An arginine at the end of a helix marks the site on the bacterial regulatory protein RecX that this 77-residue minibinder was modelled against. Such a residue offers a charged tip for salt bridges and a long aliphatic stem for packing.

Target sequence: MPLDKDHSSGDYALVKGRAISLLARREHSRCELARKINGDQRLAQDELAVLLDSLEQSGYLSDQRFAEMLVRSSVIRGHGPMKILYALREKGVDRSLAEAALAMAEVDWLESARFQREKKFGQTFPKEPKERARQSRFLAGRGFSIEIINAVFHEKC

Starting binder: MSESELDYLQFYVFQKLFSQVKLSTSEEKIKKVIEKNLKDVPEEKREYFRASLKKEFLGDDSVSYEEIEELRKKLRK

Predicted complex (target, then binder):
Amino acid sequence: MPLDKDHSSGDYALVKGRAISLLARREHSRCELARKINGDQRLAQDELAVLLDSLEQSGYLSDQRFAEMLVRSSVIRGHGPMKILYALREKGVDRSLAEAALAMAEVDWLESARFQREKKFGQTFPKEPKERARQSRFLAGRGFSIEIINAVFHEKC
Amino acid sequence: MSESELDYLQFYVFQKLFSQVKLSTSEEKIKKVIEKNLKDVPEEKREYFRASLKKEFLGDDSVSYEEIEELRKKLRK
């Protein structure tokens, strides 16, 4: 209600200024922003929620935009879908929103994995099981699923 | 220019660019859209904005966030 005298105009303005400065530089998830701007606990949790809600209503804060930007940059860096979903979860993005952002990117993950393997190891496919295992571990570390990795090494007739 | 005025310009440029590209838009097209949108940015600020836009929209790790902040600090001098 409008009787919240603990909502200090000084503390609210200070924490809002931190938020605007961060958001102007890049997208943040609501969760990441909350942790960054109120670490000294100048705002109570309900005051912080009011601030974050106002930033969302004004369009400065958007988990959807954050998720889309993280997906875009991660795909360009050669990350697979499992690594990207993990990163979004670490930032507190809702699971359904994260999955929707991945789907909207329309990535051919097999093509992406093939490109990452070729960029790292060259065009020649490994003949030795040891080398295939080494390249598979690289792709797994990039966040590609076993099904995709196996398809990358699909044997030609 | 004040910090808040620069923040407002950056919000404007970022959101405009965000509306002009899809997640499936190619890197080459994104590069062209970045240069197009820099025309709305005063020439002395373009180095900072280009680096910032490339970092966010292209995942350009050749420039760190710290280096981008140093470019921004030069705008205040």

All structures and binding outcomes here came from prediction, and none was measured.

At the start, the binder's Asp7 and Glu69 formed salt bridges with that arginine, Arg25. Along the binder's first helix, Phe11 lay against target Leu23, Ala24 and Tyr60, and Phe18 against target Arg65, Glu68 and Met69. Binder Phe57 also met Met69, while binder Asp61 paired with target Arg77.

The first round combined Asp61Leu and Glu69Trp, and the predicted effect was strongly negative. Both acids, one in a loop and one in the fourth helix, had paired with target arginines, and the variant could not be placed reliably on RecX. Losing those salt bridges was a likely cause, though neither replacement was tested alone. The starting sequence remained the working design.

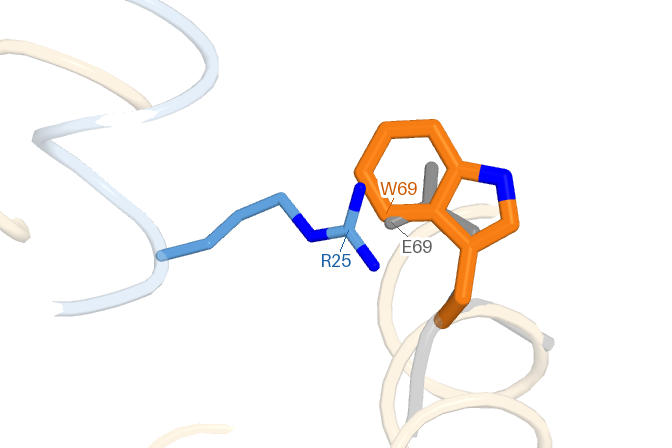
Glu69Trp beside target Arg25, with the old side chain in gray, the new one in orange and the target in blue. Dashes in these pictures mark polar contacts in a single prediction; the text goes by what most predictions agree on, which may be fewer bonds.

Phe14Gln and Glu56Asn came next and were predicted to boost binding. In the first helix, Phe14 had only grazed target Arg25, whereas glutamine hydrogen-bonded to the backbone of target Ala24. In the third helix, Asn56 kept the packing against target Arg26 and added a hydrogen bond to the Arg25 backbone. Neutral amides seemed well suited to this accessible main chain, and both entered the working design.

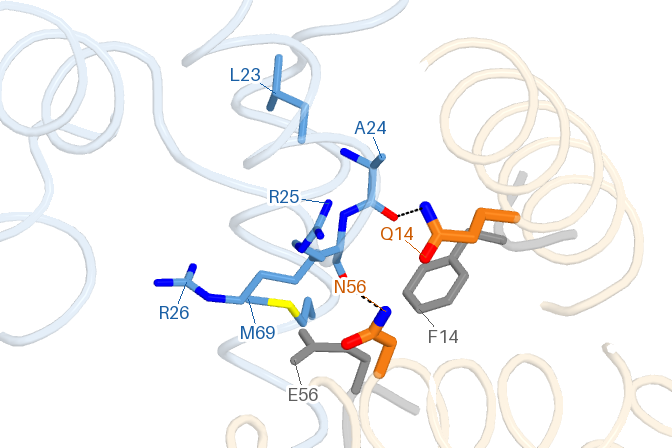
Glu56Asn and Phe14Gln with target Ala24, Arg25, Arg26 and their neighbours.

For Ser52Leu with Leu58Ile, the predicted effect was positive. Both third-helix positions went from marginal contact to packing, Leu52 against target Arg25 and Ile58 against target Ile76. Leucine probably reached more of the arginine's stem than serine could, while isoleucine's different branching may have improved the fit. The pair was carried forward.

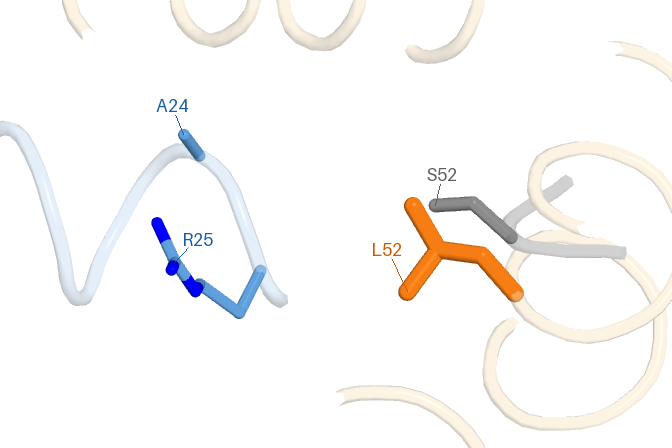
Ser52Leu next to target Ala24 and Arg25.

Round four introduced Gln10Arg and Phe57Leu, which were predicted to diminish binding sharply. Gln10 had hydrogen-bonded to the backbone of target Ala24, and Phe57 had covered target Met69. No dependable pose emerged, so repulsion near target Arg25 and poorer cover of the methionine were only possible explanations. Neither replacement was kept.

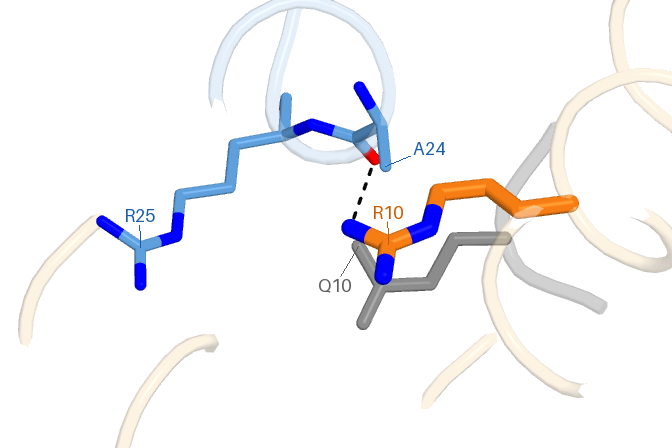
Gln10Arg with target Ala24 and Arg25.

Two charge reversals, Asp7Arg and Lys55Glu, had a large negative predicted effect and were discarded. Asp7 had packed against target Ala24 and paired with Arg25, while Lys55 had sat near the like charge of target Arg77. The variant's placement was uncertain. Any relief at position 55 may have been outweighed by turning a salt bridge into a meeting of two arginines.

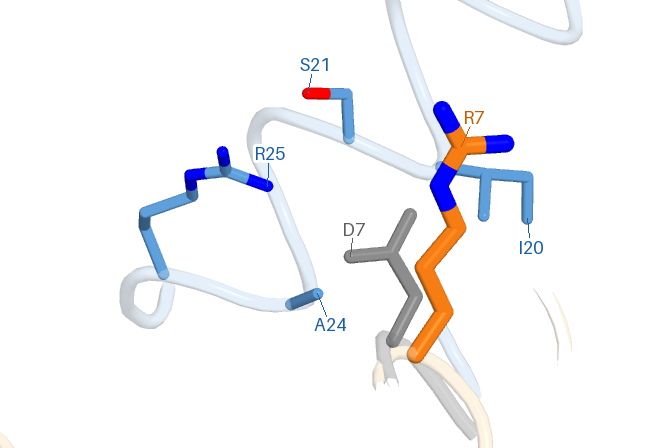
Asp7Arg, laid onto the earlier pose, near target Ile20, Ser21, Ala24 and Arg25.

With Phe18Tyr and Leu52Phe, the predicted effect was about neutral. Tyr18 stayed against target Arg65 and Glu68 and gained a hydrogen bond to the latter, but left Met69. Phe52 merely brushed target Ala24 and Arg25. Elsewhere, new backbone hydrogen bonds appeared as binder Leu23 lost some packing. Gains and losses apparently cancelled, and the working design stood.

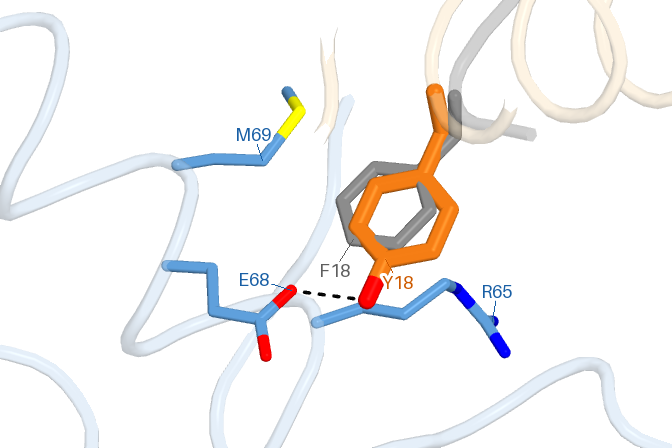
Phe18Tyr among target Arg65, Glu68 and Met69.

Round seven paired Asn56Glu with Asp60Asn and was predicted to diminish binding greatly. Asn56 had bonded to the backbone of target Arg25, whereas Asp60, in a loop, had no lasting partner on RecX. That made the return to glutamate the likelier cause, although the variant gave no trustworthy pose to check. Both replacements were dropped.

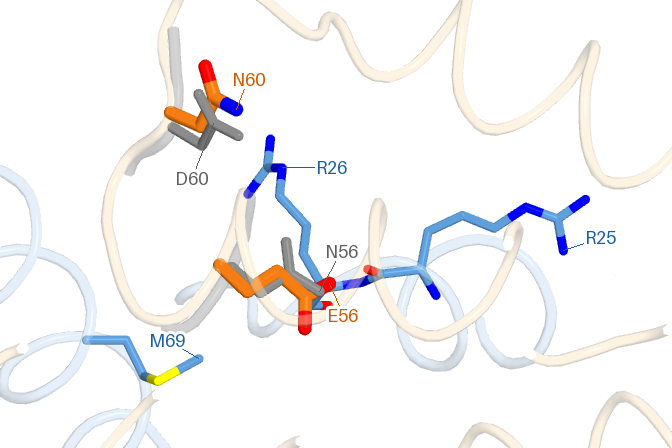
Asn56Glu and Asp60Asn, overlaid on the earlier pose, with target Arg25, Arg26 and Met69.

Leu52Phe was then tried with Phe57Asp, for a strongly negative predicted effect. The old side chains had rested on target Arg25 and Met69 respectively, and the new complex could not be modelled with confidence. Since Phe52 had been tolerated in round six, suspicion fell on putting a small acid where a ring had covered methionine. The working design was unchanged.

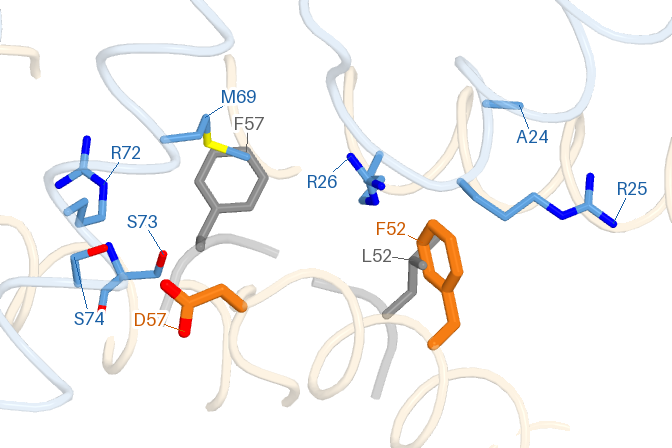
Phe57Asp and Leu52Phe, laid onto the earlier pose, with target residues including Arg25, Met69 and Arg72.

Ser24Thr together with Phe57Asp was predicted to diminish binding severely and was set aside. The binder's loop position 24 made only glancing contact before and after. Asp57 found a salt bridge with target Arg72, but neither it nor binder Phe18 now packed against target Met69, and binder Leu23 lost contacts too. A new ion pair seemed poor compensation for that nonpolar packing.

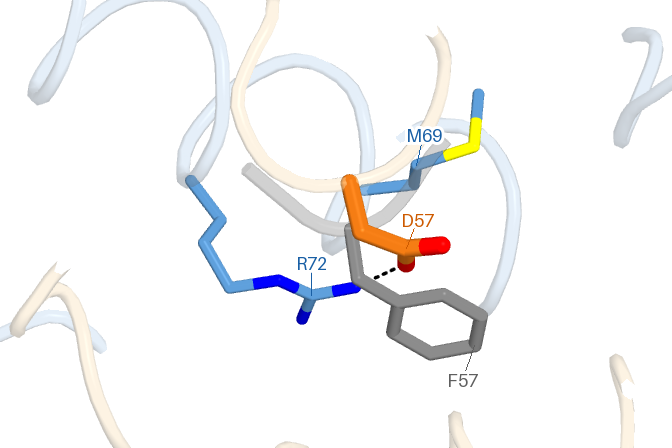
Phe57Asp with target Met69 and Arg72.

The predicted effect of Thr25Gln and Ile58Phe, in round ten, was negative. Gln25 gave up threonine's faint contact with target Arg72, while Phe58 reached both that arginine and target Ile76. However, binder Gln10 and Gln14 lost their hydrogen bonds to the target's Ala24 backbone. The bulkier ring may have gained local contact at the expense of fit elsewhere, and the pair was not retained.

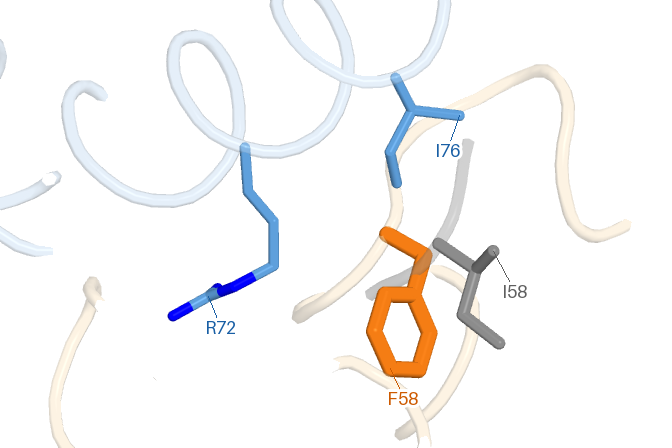
Ile58Phe beside target Arg72 and Ile76.

Val21Leu and Asp61Glu, both in loops, were predicted to boost binding. Leu21 packed against target Arg72, which valine had hardly reached. Glu61 preserved the salt bridge with target Arg77 and added packing against it. An extra carbon in each side chain plausibly supplied useful reach, even though binder Gln15 lost its hydrogen bond to the target's Gly59 backbone. Both joined the working design.

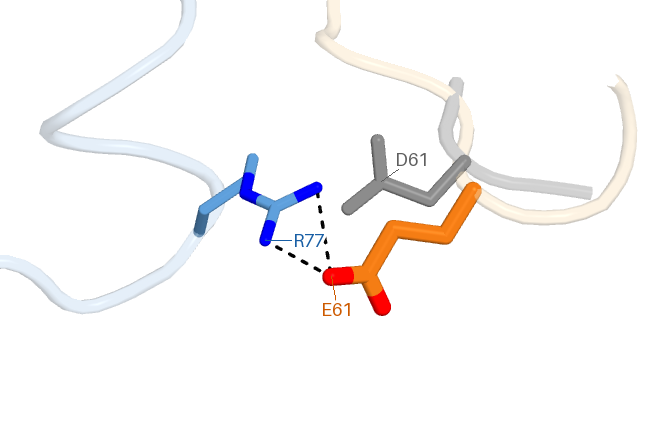
Asp61Glu alongside target Arg77.

Round twelve brought Glu27Asn and Glu61Leu, with a negative predicted effect. In the second helix, the shorter Asn27 scarcely reached target Ile76, and binder Ile58 lost its packing there as well. Leu61 still lay against target Arg77 but could form no salt bridge. Either the missing charge or the thinner cover of Ile76 could have been responsible, and both glutamates stayed.

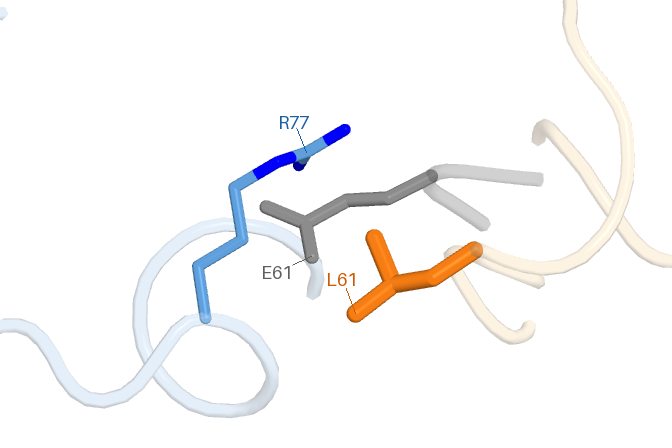
Glu61Leu next to target Arg77.

Phe18Gln with Leu21Val was predicted to diminish binding by a wide margin and was rejected. Gln18 retained contact with target Arg65 and hydrogen-bonded to Glu68, but lost the packing on Glu68 and Met69. Val21 again fell short of target Arg72. Tyrosine had also left Met69 in a round with little net change, so losing the ring itself, or the leucine, probably mattered more.

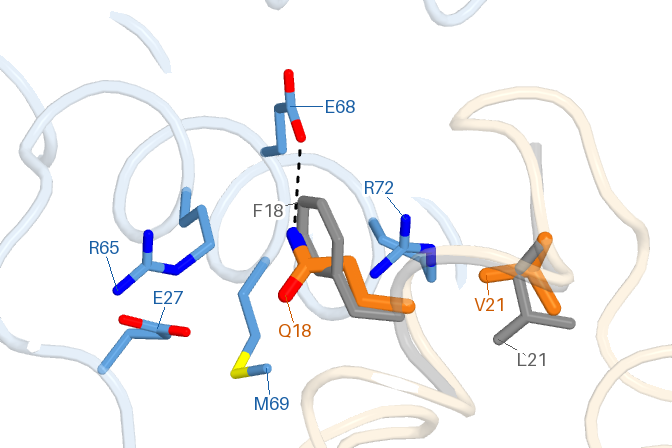
Phe18Gln and Leu21Val with target Glu27, Arg65, Glu68, Met69 and Arg72.

For Asn56Ile and Glu69Gln, the predicted effect was strongly negative. The old residues had held target Arg25 by its backbone and its charged tip, and neither new one kept a stable contact. The binder shifted, Asp7 lost its own salt bridge to Arg25, and binder Phe11 shed some packing. The polar contacts around this arginine thus appeared to help set the pose. The working design stayed as it was.

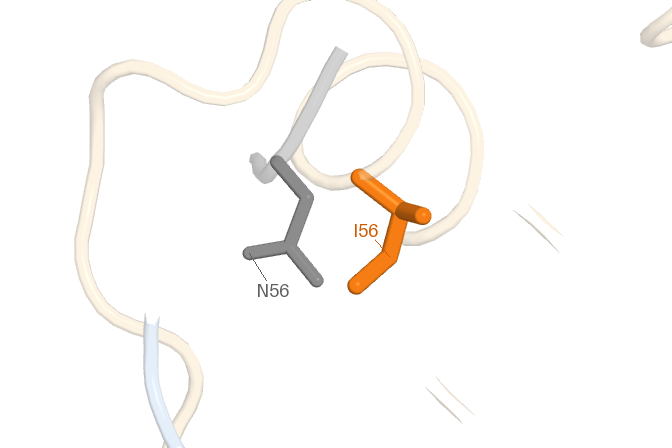
Asn56Ile, with the old binder laid onto the new pose.

Tyr8Leu and Gln14Ser, both in the first helix, were predicted to diminish binding. Position 8 only skimmed target Tyr60 with either side chain. Ser14 lost glutamine's hydrogen bond to the target's Ala24 backbone, presumably because serine, although polar, was too short to span the gap. Neither replacement was adopted.

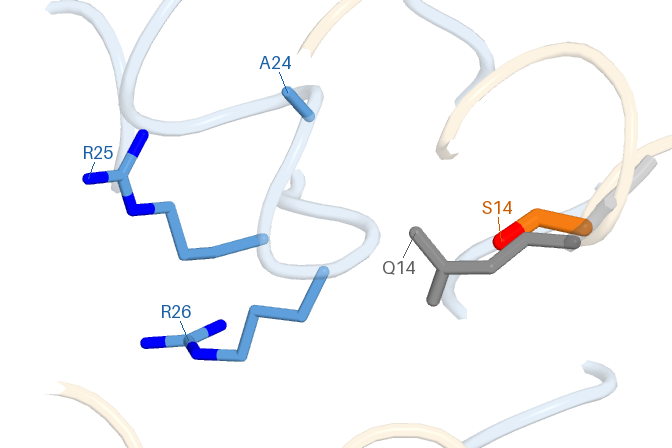
Gln14Ser near target Ala24, Arg25 and Arg26.

Round sixteen combined Phe18Asn and Leu23Ala, and the predicted effect was large and negative. Asn18 made only faint contact with target Glu27 and Arg65. Binder Leu23 had nestled among target Glu68, Arg72, Met104 and Ala105, whereas alanine reached just Met104. Shrinking both side chains likely left this surface poorly filled, and the variant was discarded.

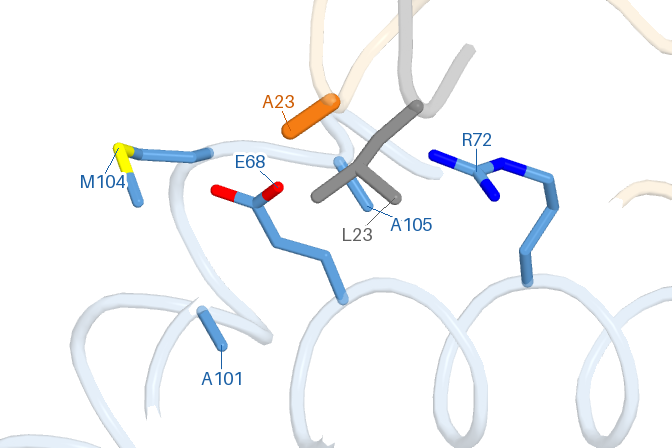
Leu23Ala among target Glu68, Arg72, Ala101, Met104 and Ala105.

The best design overall was the one from round eleven, carrying Phe14Gln, Val21Leu, Ser52Leu, Glu56Asn, Leu58Ile and Asp61Glu. Their combined predicted effect relative to the start was strongly positive, and the interface was modelled with confidence.

Final binder: MSESELDYLQFYVQQKLFSQLKLSTSEEKIKKVIEKNLKDVPEEKREYFRALLKKNFIGDESVSYEEIEELRKKLRK

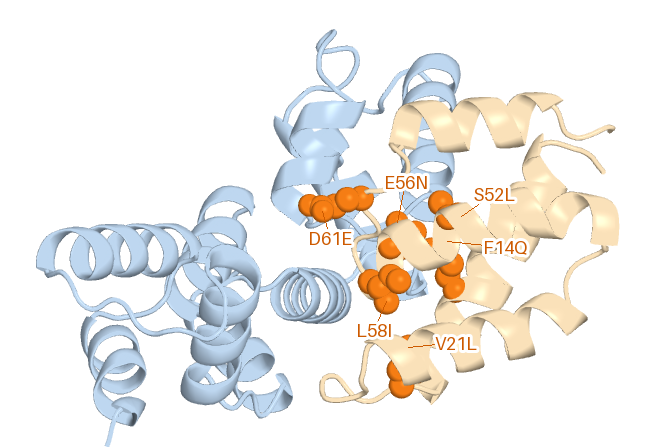
The whole final complex, with RecX in pale blue, the binder in pale orange and the side chains that differ from the start as orange spheres.

The predictions favored a binder that engaged target Arg25 and its surroundings in several ways: acids at binder positions 7 and 69 for the charge, leucine at 52 for packing, and neutral amides at 10, 14 and 56 for the backbone of target Ala24 and Arg25. At binder position 61, they favored a glutamate able both to pair with target Arg77 and to lie against it.

Elsewhere, the preferred models relied on packing. Aromatic rings at binder positions 11, 18 and 57 covered the target from Ala24 and Tyr60 to Met69, leucines at 21 and 23 met target Arg72 and the Met104 patch, and binder Glu27 and Ile58 covered target Ile76. Because replacements came in pairs, each individual preference remained an inference. On that evidence, the changes to avoid were removing or reversing the acids that faced arginines, exchanging the backbone-binding amides, and putting small or polar side chains in place of binder Phe18, Leu23 or Phe57.